Client: The target site centres on an arginine, on a helix otherwise rich in acidic side chains. The protein is the PTS system IIAB component of Lacticaseibacillus paracasei, possibly just one domain of it, and the binder is an antibody Fv.

Target sequence: MAIIIVGHGNMPDAAKFSIKMITGLEENIFAVSLTPDQGNEDLQRQLDEILTQNTETTRWLIFTDLLGGSPNNLVTTHMFQKSGVQIISGFNLPMLLSAVLNPNQSSDQLLKECKRGIKDVIKKLRTVDTDEE

Starting design: VH: EVQLQESGPSLVKPSQTLSLTCSVTGDSVDNLAWSWIRKFPGNKLEYMGYIGLSGGTSYHPSLKSRISITRDTSKNQHYLQLSSVTTEDTATYYCANLALNYWGEGTLVTVSA VL: DIVLTQSPATLSVTPGDSVSLSCRASQSVRTNLHWYQQKSHESPRLLIKYASTLVSGIPSRFSGSGSGTDFTLSINSVETEDFGMYFCQQTHKSPDTFGGGTKLEIK

A model of the two together, with the target as the first chain:
Amino acid sequence: MAIIIVGHGNMPDAAKFSIKMITGLEENIFAVSLTPDQGNEDLQRQLDEILTQNTETTRWLIFTDLLGGSPNNLVTTHMFQKSGVQIISGFNLPMLLSAVLNPNQSSDQLLKECKRGIKDVIKKLRTVDTDEE
Amino acid sequence: EVQLQESGPSLVKPSQTLSLTCSVTGDSVDNLAWSWIRKFPGNKLEYMGYIGLSGGTSYHPSLKSRISITRDTSKNQHYLQLSSVTTEDTATYYCANLALNYWGEGTLVTVSA
Amino acid sequence: DIVLTQSPATLSVTPGDSVSLSCRASQSVRTNLHWYQQKSHESPRLLIKYASTLVSGIPSRFSGSGSGTDFTLSINSVETEDFGMYFCQQTHKSPDTFGGGTKLEIK
């Protein structure tokens, strides 16, 4: 199983760096950053390069930054006919860490684990104090 | 291991179409993306374009009106066609994969009347 | 198109010397810059990918550095088999472009 993180600016590269810092893992984790001077051809080139250098990989988990954004649309169009591909938009660090540490989990489990890490922290503290009683 | 071999004519007349074949061994032509590069007299390299996994192509803007890169799964080959050649198209032509870590041996094509 | 300017055009050295070859891009290519060696009558050979990653099977005397617009290929203690042409290539923005090359020759 391999992971591709796709998005605008330096965010994919930064996410890969954070994953390595926290988990020590970097193998089979790829970052595709789209900078202001790049377009769809450049994103397609990067995807093709990753896929052709990893032909033994049968399962791809692809994280995009924005649903409906150009990177997400290109990745979807480019990959929709390939078997063993999942595309999840709106990635965050909890989602990425869960995917790296638990590579065999279902997409439903991954999305559920991600959601546990997304809280209004002050509101949660007030609710927990009430509910723990 | 992937191996690449160019084949085609070594001499082409001006205004004709240059057609080159790259034969692939060691993997299916559908599993990789394929580039064509040429080296002019004087050691200038030009990236001509590539065909990707989806069959989409990207070509050098100066060649876009005359170039075609295609592939044939049944023969495990990919092809370069360059139409309306002039003496300025005289070069050594290489096929390679997208990452340029597998190269063919190169074939010199001379365009001369 | 992104122009890559390599310098010097020719570098004459004695085996055992350490050398640095320069590649400058007309705009930032981040780390999407690659180095190739081409000896007479051979195809190009990838040495360094993504500015600084040594390709498997390439001797450790080769190294690459830089990001953005200024890049360097270094050869620590040149050996006789190292003489030939060296090219840089950017893959940041289509169309891909190559530098004009540096010829490394025996003094």

How does the antibody meet that arginine?

Consultant: All structures here are computed, and each outcome reflects a model's assessment of the interface, not a measurement. Numbering runs sequentially along each chain, without an antibody scheme. The arginine, target R45, lies against heavy-chain Y50 and L98 and light-chain T91, and forms a salt bridge with light-chain D96. The heavy chain continues along the helix to target T52, while the light chain reaches the loop carrying target T35, D37 and Q38.

Client: With that design as the baseline, what does heavy-chain L98Y in CDR-H3 do?

Consultant: It underperforms in silico by a wide margin. The leucine nestles among target R45, D48 and E49, with a backbone hydrogen bond to R45. Tyrosine yields no reliable binding pose, so its contacts are unknown, but the ring may be too bulky for this central spot. The baseline stays.

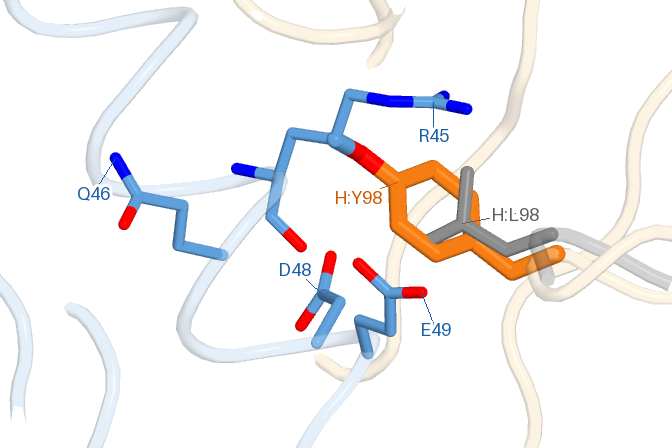
Heavy-chain L98Y near target R45, Q46, D48 and E49, with the old side chain gray, the new one orange and target residues blue. Each close-up shows one of several predicted models, with close polar atoms joined by dashes; the discussion ignores those that don't recur across predictions.

Client: And heavy-chain L32Q, in CDR-H1?

Consultant: That variant is predicted to bind more tightly and becomes the baseline. Leucine rests against target T52, whereas glutamine only grazes T52 and T55. Elsewhere, heavy-chain S58 gains a hydrogen bond to target E41. A polar side chain may suit these threonines, though the local contacts hardly explain the gain.

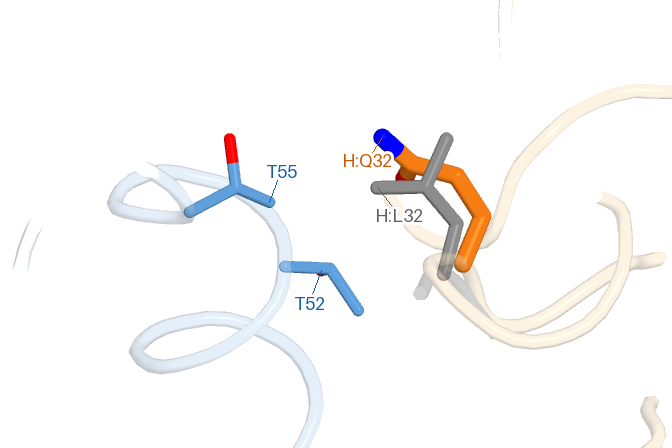
Heavy-chain L32Q beside target T52 and T55.

Client: What about light-chain N32R, in CDR-L1?

Consultant: It outperforms the baseline in silico and is carried forward. Asparagine has no lasting contact, but arginine reaches across to lie against target Q46 and form a salt bridge with E49. These additions seem to outweigh both the nearby positive charge of target R45 and the loss of the heavy-chain S58 hydrogen bond.

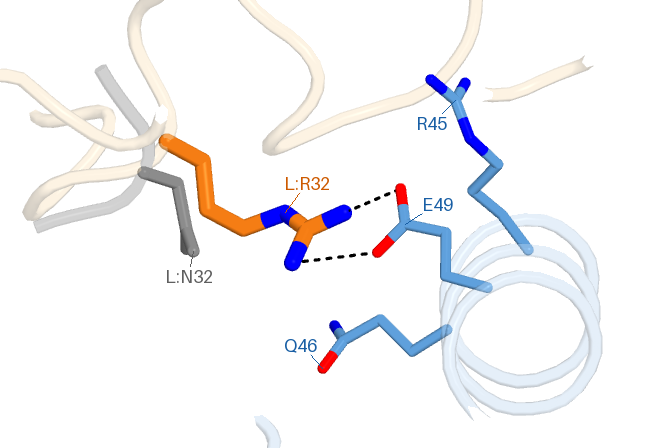
Light-chain N32R with target R45, Q46 and E49.

Client: How does heavy-chain Y50R+L53Y, in CDR-H2, compare?

Consultant: Predicted binding is about the same, so neither edit is kept. Heavy-chain Y50 hydrogen bonds to target Q44 and the R45 backbone. Arginine bonds to the E41 backbone instead and still touches R45, now like charge against like. At heavy-chain 53, tyrosine keeps target L51 and the backbone bond to D48, but exchanges T52 for contact and a hydrogen bond with K82. Other contacts appear nearby, and gains and losses may simply cancel.

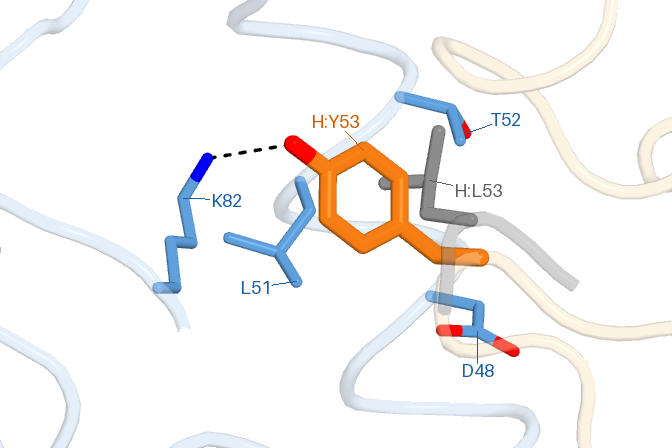
Heavy-chain L53Y among target D48, L51, T52 and K82.

Client: What happens with heavy-chain S54L+A99V?

Consultant: The model predicts tighter binding, and both edits join the baseline. In CDR-H2, serine only brushes target H78, while leucine settles against L51, H78, M79 and K82, a patch with plenty of nonpolar surface. In CDR-H3, valine makes firm contact with target Q53, which alanine scarcely reaches. Heavy-chain Q32 and the A33 backbone also gain hydrogen bonds to target T52. A closer fit is plausibly the reason, but neither edit can be credited alone.

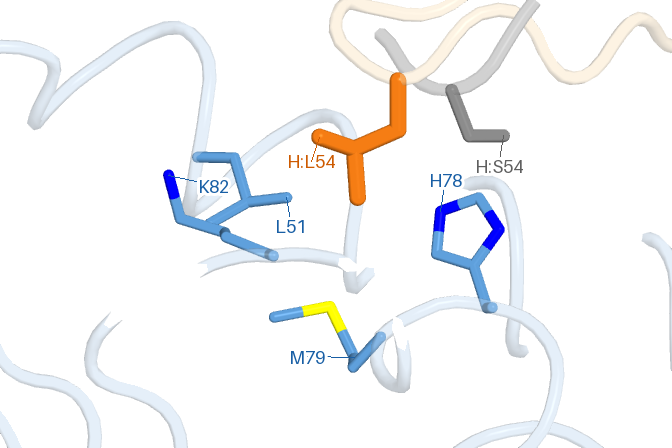
Heavy-chain S54L with target L51, H78, M79 and K82.

Client: And heavy-chain A33V + light-chain R32K?

Consultant: Predicted binding is much weaker, and the baseline stands. The valine, in CDR-H1, keeps the backbone bond to target T52 and adds side-chain contact there. Lysine, although still positive, loses the salt bridge to target E49 and only skims Q46. Heavy-chain L54 also slips off target L51 and H78. Lysine's shorter reach, crowding by valine, or both could be responsible.

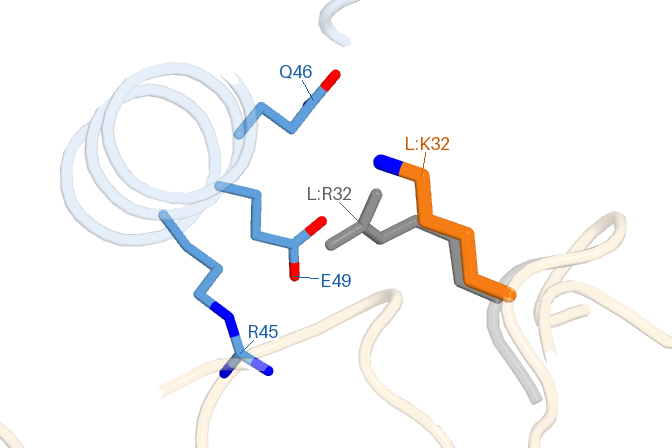
Light-chain R32K near target R45, Q46 and E49.

Client: What about light-chain R32N+H92R?

Consultant: This pair underperforms in silico and is dropped. Restoring asparagine gives up the contacts with target Q46 and E49. In CDR-L3, histidine hydrogen bonds to target T35, D37 and Q38; arginine keeps much of that and forms a salt bridge with D37, while light-chain Q27 and K93 lose contacts with that aspartate. Given the earlier N32R result, the reversion probably contributes, and the effect of H92R alone is unknown.

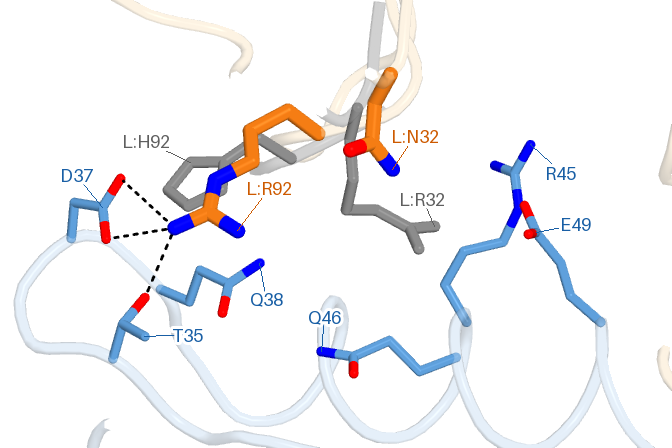
Light-chain H92R and R32N with target T35, D37, Q38, R45, Q46 and E49.

Client: How does heavy-chain N31P, in CDR-H1, fare?

Consultant: It draws level with the baseline in silico and is not adopted. Asparagine only grazes target T52 and T55, and proline only T55, so there seems little to lose at this edge of the interface.

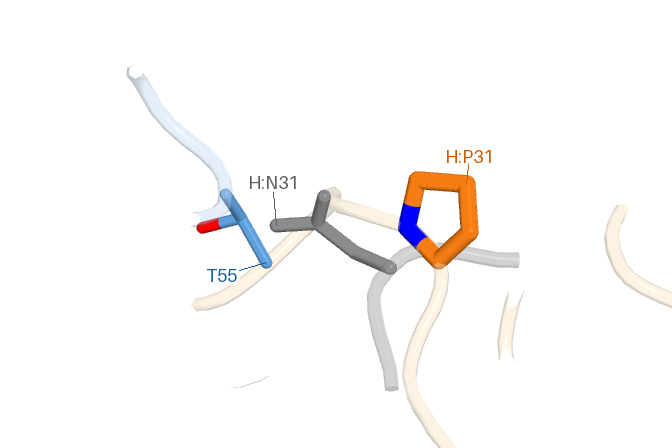
Heavy-chain N31P beside target T55.

Client: And light-chain Y50N, in CDR-L2?

Consultant: Predicted binding hardly moves, so tyrosine stays. Its hydrogen bond to target E49 disappears, and the shorter asparagine finds no stable partner. That bond looks dispensable, perhaps because light-chain R32 also engages E49.

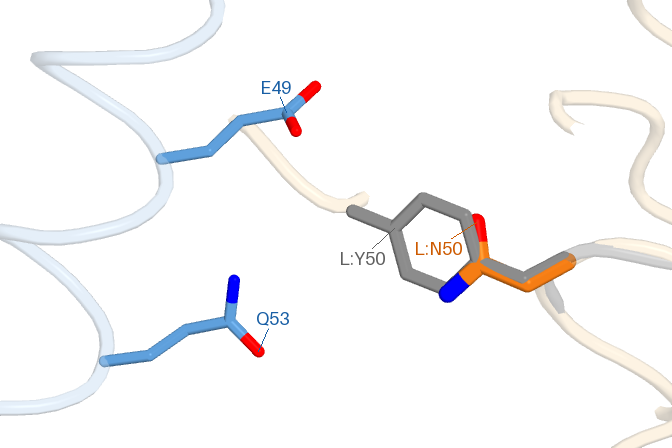
Light-chain Y50N near target E49 and Q53.

Client: What does heavy-chain T57Y, in CDR-H2, do?

Consultant: It performs about the same in silico, leaving the baseline unchanged. Either residue hydrogen bonds to target Q44 through its backbone, which may be why the side chain matters little. Heavy-chain Y50 gains a bond to Q44 too, without evident benefit.

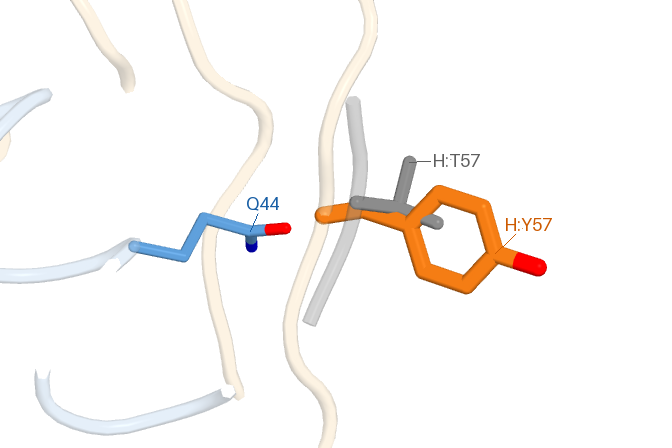
Heavy-chain T57Y next to target Q44.

Client: And heavy-chain L54Q?

Consultant: The predictions show no real difference, and leucine is retained. Glutamine trades the snug contact with target L51, H78, M79 and K82 for a hydrogen bond to the H78 backbone, with minor rearrangements elsewhere. The patch apparently accepts either nonpolar contact or a polar bond, so the earlier gain cannot simply be put down to leucine's hydrophobicity.

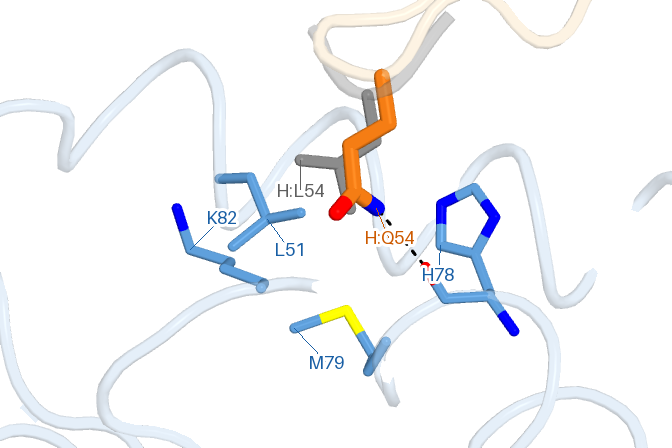
Heavy-chain L54Q with target L51, H78, M79 and K82.

Client: What about heavy-chain L98N + light-chain R30E?

Consultant: This variant is predicted to bind more weakly and is set aside. Asparagine makes hydrogen bonds with target R45 and T52, but loses leucine's close fit against R45, D48 and E49. In CDR-L1, light-chain R30 forms a salt bridge with target D13, hydrogen bonds to N10 and the S33 backbone, and leans on T35. Glutamate keeps only a faint touch of T35 and would be expected to repel D13. Heavy-chain Q32 and A33 also lose their bonds to target T52. Either edit could account for the drop.

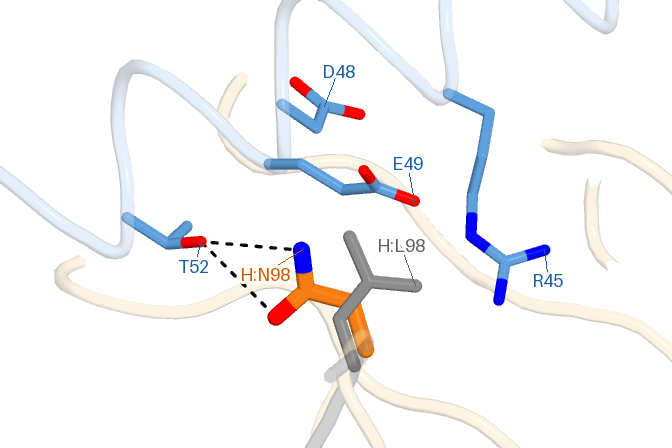
Heavy-chain L98N among target R45, D48, E49 and T52.

Client: How does heavy-chain A33P compare?

Consultant: It underperforms in silico, so alanine remains. Proline presses against target D48 and T52, but the backbone hydrogen bond to T52 is gone, consistent with proline having no amide hydrogen. Heavy-chain Q32, L54 and T57 each lose a contact as well, which suggests that the ring disturbs how the surrounding loops sit.

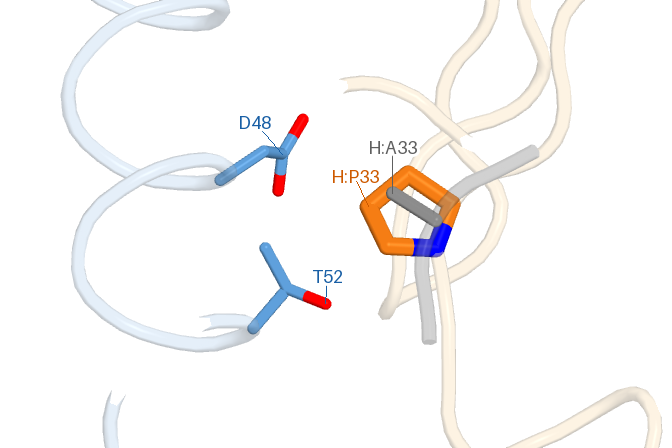
Heavy-chain A33P beside target D48 and T52.

Client: And light-chain Q27N+R30K, both in CDR-L1?

Consultant: The pair roughly matches the baseline in silico and is not kept. Asparagine loses glutamine's hydrogen bond to target D37. Lysine preserves the salt bridge with target D13 but none of arginine's contacts with N10, S33 or T35. Positive charge may be what counts at light-chain 30, with the extra hydrogen bonds adding little.

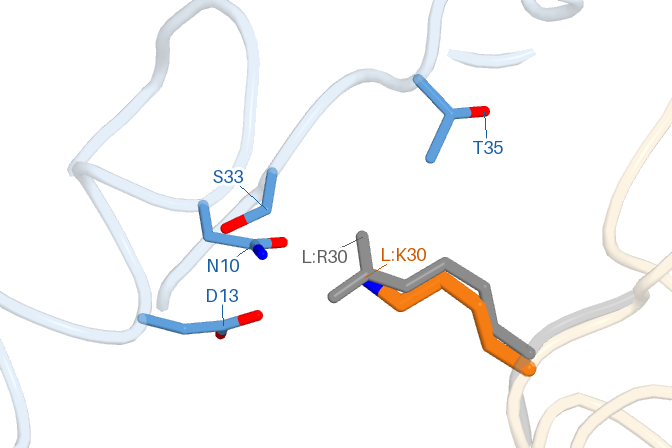
Light-chain R30K with target N10, D13, S33 and T35.

Client: What happens with light-chain D96T, in CDR-L3?

Consultant: Predicted binding is essentially unchanged, as is the baseline. The salt bridge to target R45 gives way to a glancing contact. Heavy-chain L98 also stops resting on R45, and light-chain Y50 loses its bond to target E49. The contacts don't explain why this costs so little, though a salt bridge can spend much of its benefit on shedding water.

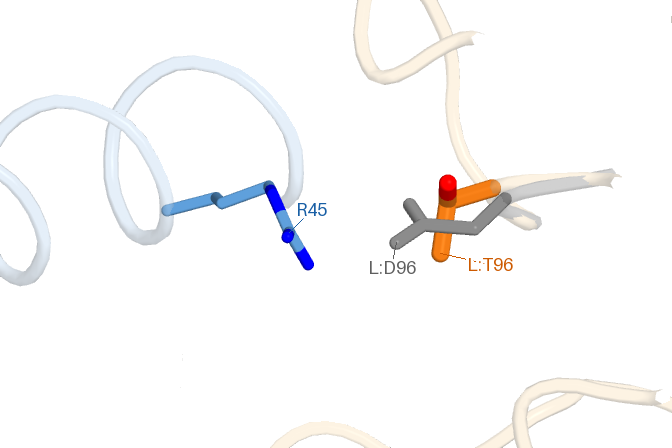
Light-chain D96T next to target R45.

Client: What about heavy-chain A33N + light-chain R32G?

Consultant: It underperforms heavily in silico, and neither edit is kept. Asparagine lies against target D48 and T52 and bonds to the D48 backbone, but loses alanine's backbone bond to T52. Glycine has no side chain to reach target Q46 or E49. Despite some new contacts elsewhere, heavy-chain Y50 and L98 both come away from target R45. As with heavy-chain A33V + light-chain R32K, the two effects cannot be separated.

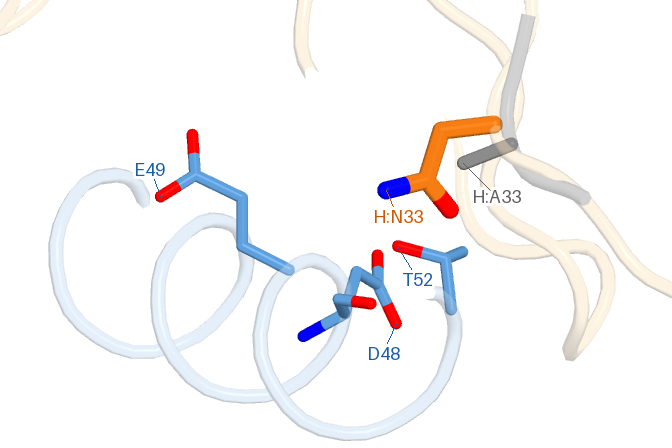
Heavy-chain A33N near target D48, E49 and T52.

Client: Which design comes out best overall?

Consultant: The one with heavy-chain L32Q+S54L+A99V and light-chain N32R. It is predicted to bind far more tightly than the start, and its modelled interface is confident.

Final design: VH: EVQLQESGPSLVKPSQTLSLTCSVTGDSVDNQAWSWIRKFPGNKLEYMGYIGLLGGTSYHPSLKSRISITRDTSKNQHYLQLSSVTTEDTATYYCANLVLNYWGEGTLVTVSA VL: DIVLTQSPATLSVTPGDSVSLSCRASQSVRTRLHWYQQKSHESPRLLIKYASTLVSGIPSRFSGSGSGTDFTLSINSVETEDFGMYFCQQTHKSPDTFGGGTKLEIK

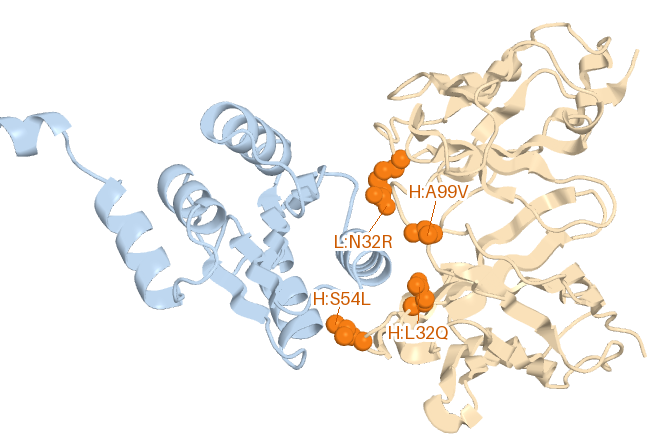
The whole final complex, with the target pale blue, the binder pale orange and side chains that differ from the start as orange spheres.

Client: So what does this target want from a binder?

Consultant: The predictions favor a close fit along the helix from target R45 to Q53. That means leucine at heavy-chain 98, arginine at light-chain 32 to reach target E49, and a small alanine at heavy-chain 33 with its backbone bonded to target T52. Glutamine at heavy-chain 32 is favored over leucine, and heavy-chain V99 does well alongside leucine or glutamine at heavy-chain 54. On the other flank, light-chain H92 holds the target loop around D37, and light-chain 30 appears to want a positive charge facing target D13.

The edits to avoid are tyrosine at heavy-chain 98 and proline at heavy-chain 33. Other larger residues at heavy-chain 33, asparagine at heavy-chain 98, lysine or glycine at light-chain 32 and an acid at light-chain 30 also look risky, though that evidence comes from paired edits. Heavy-chain 31 and 57 and light-chain 50 and 96 each tolerate a substitution in silico, so even the salt bridge to target R45 appears optional.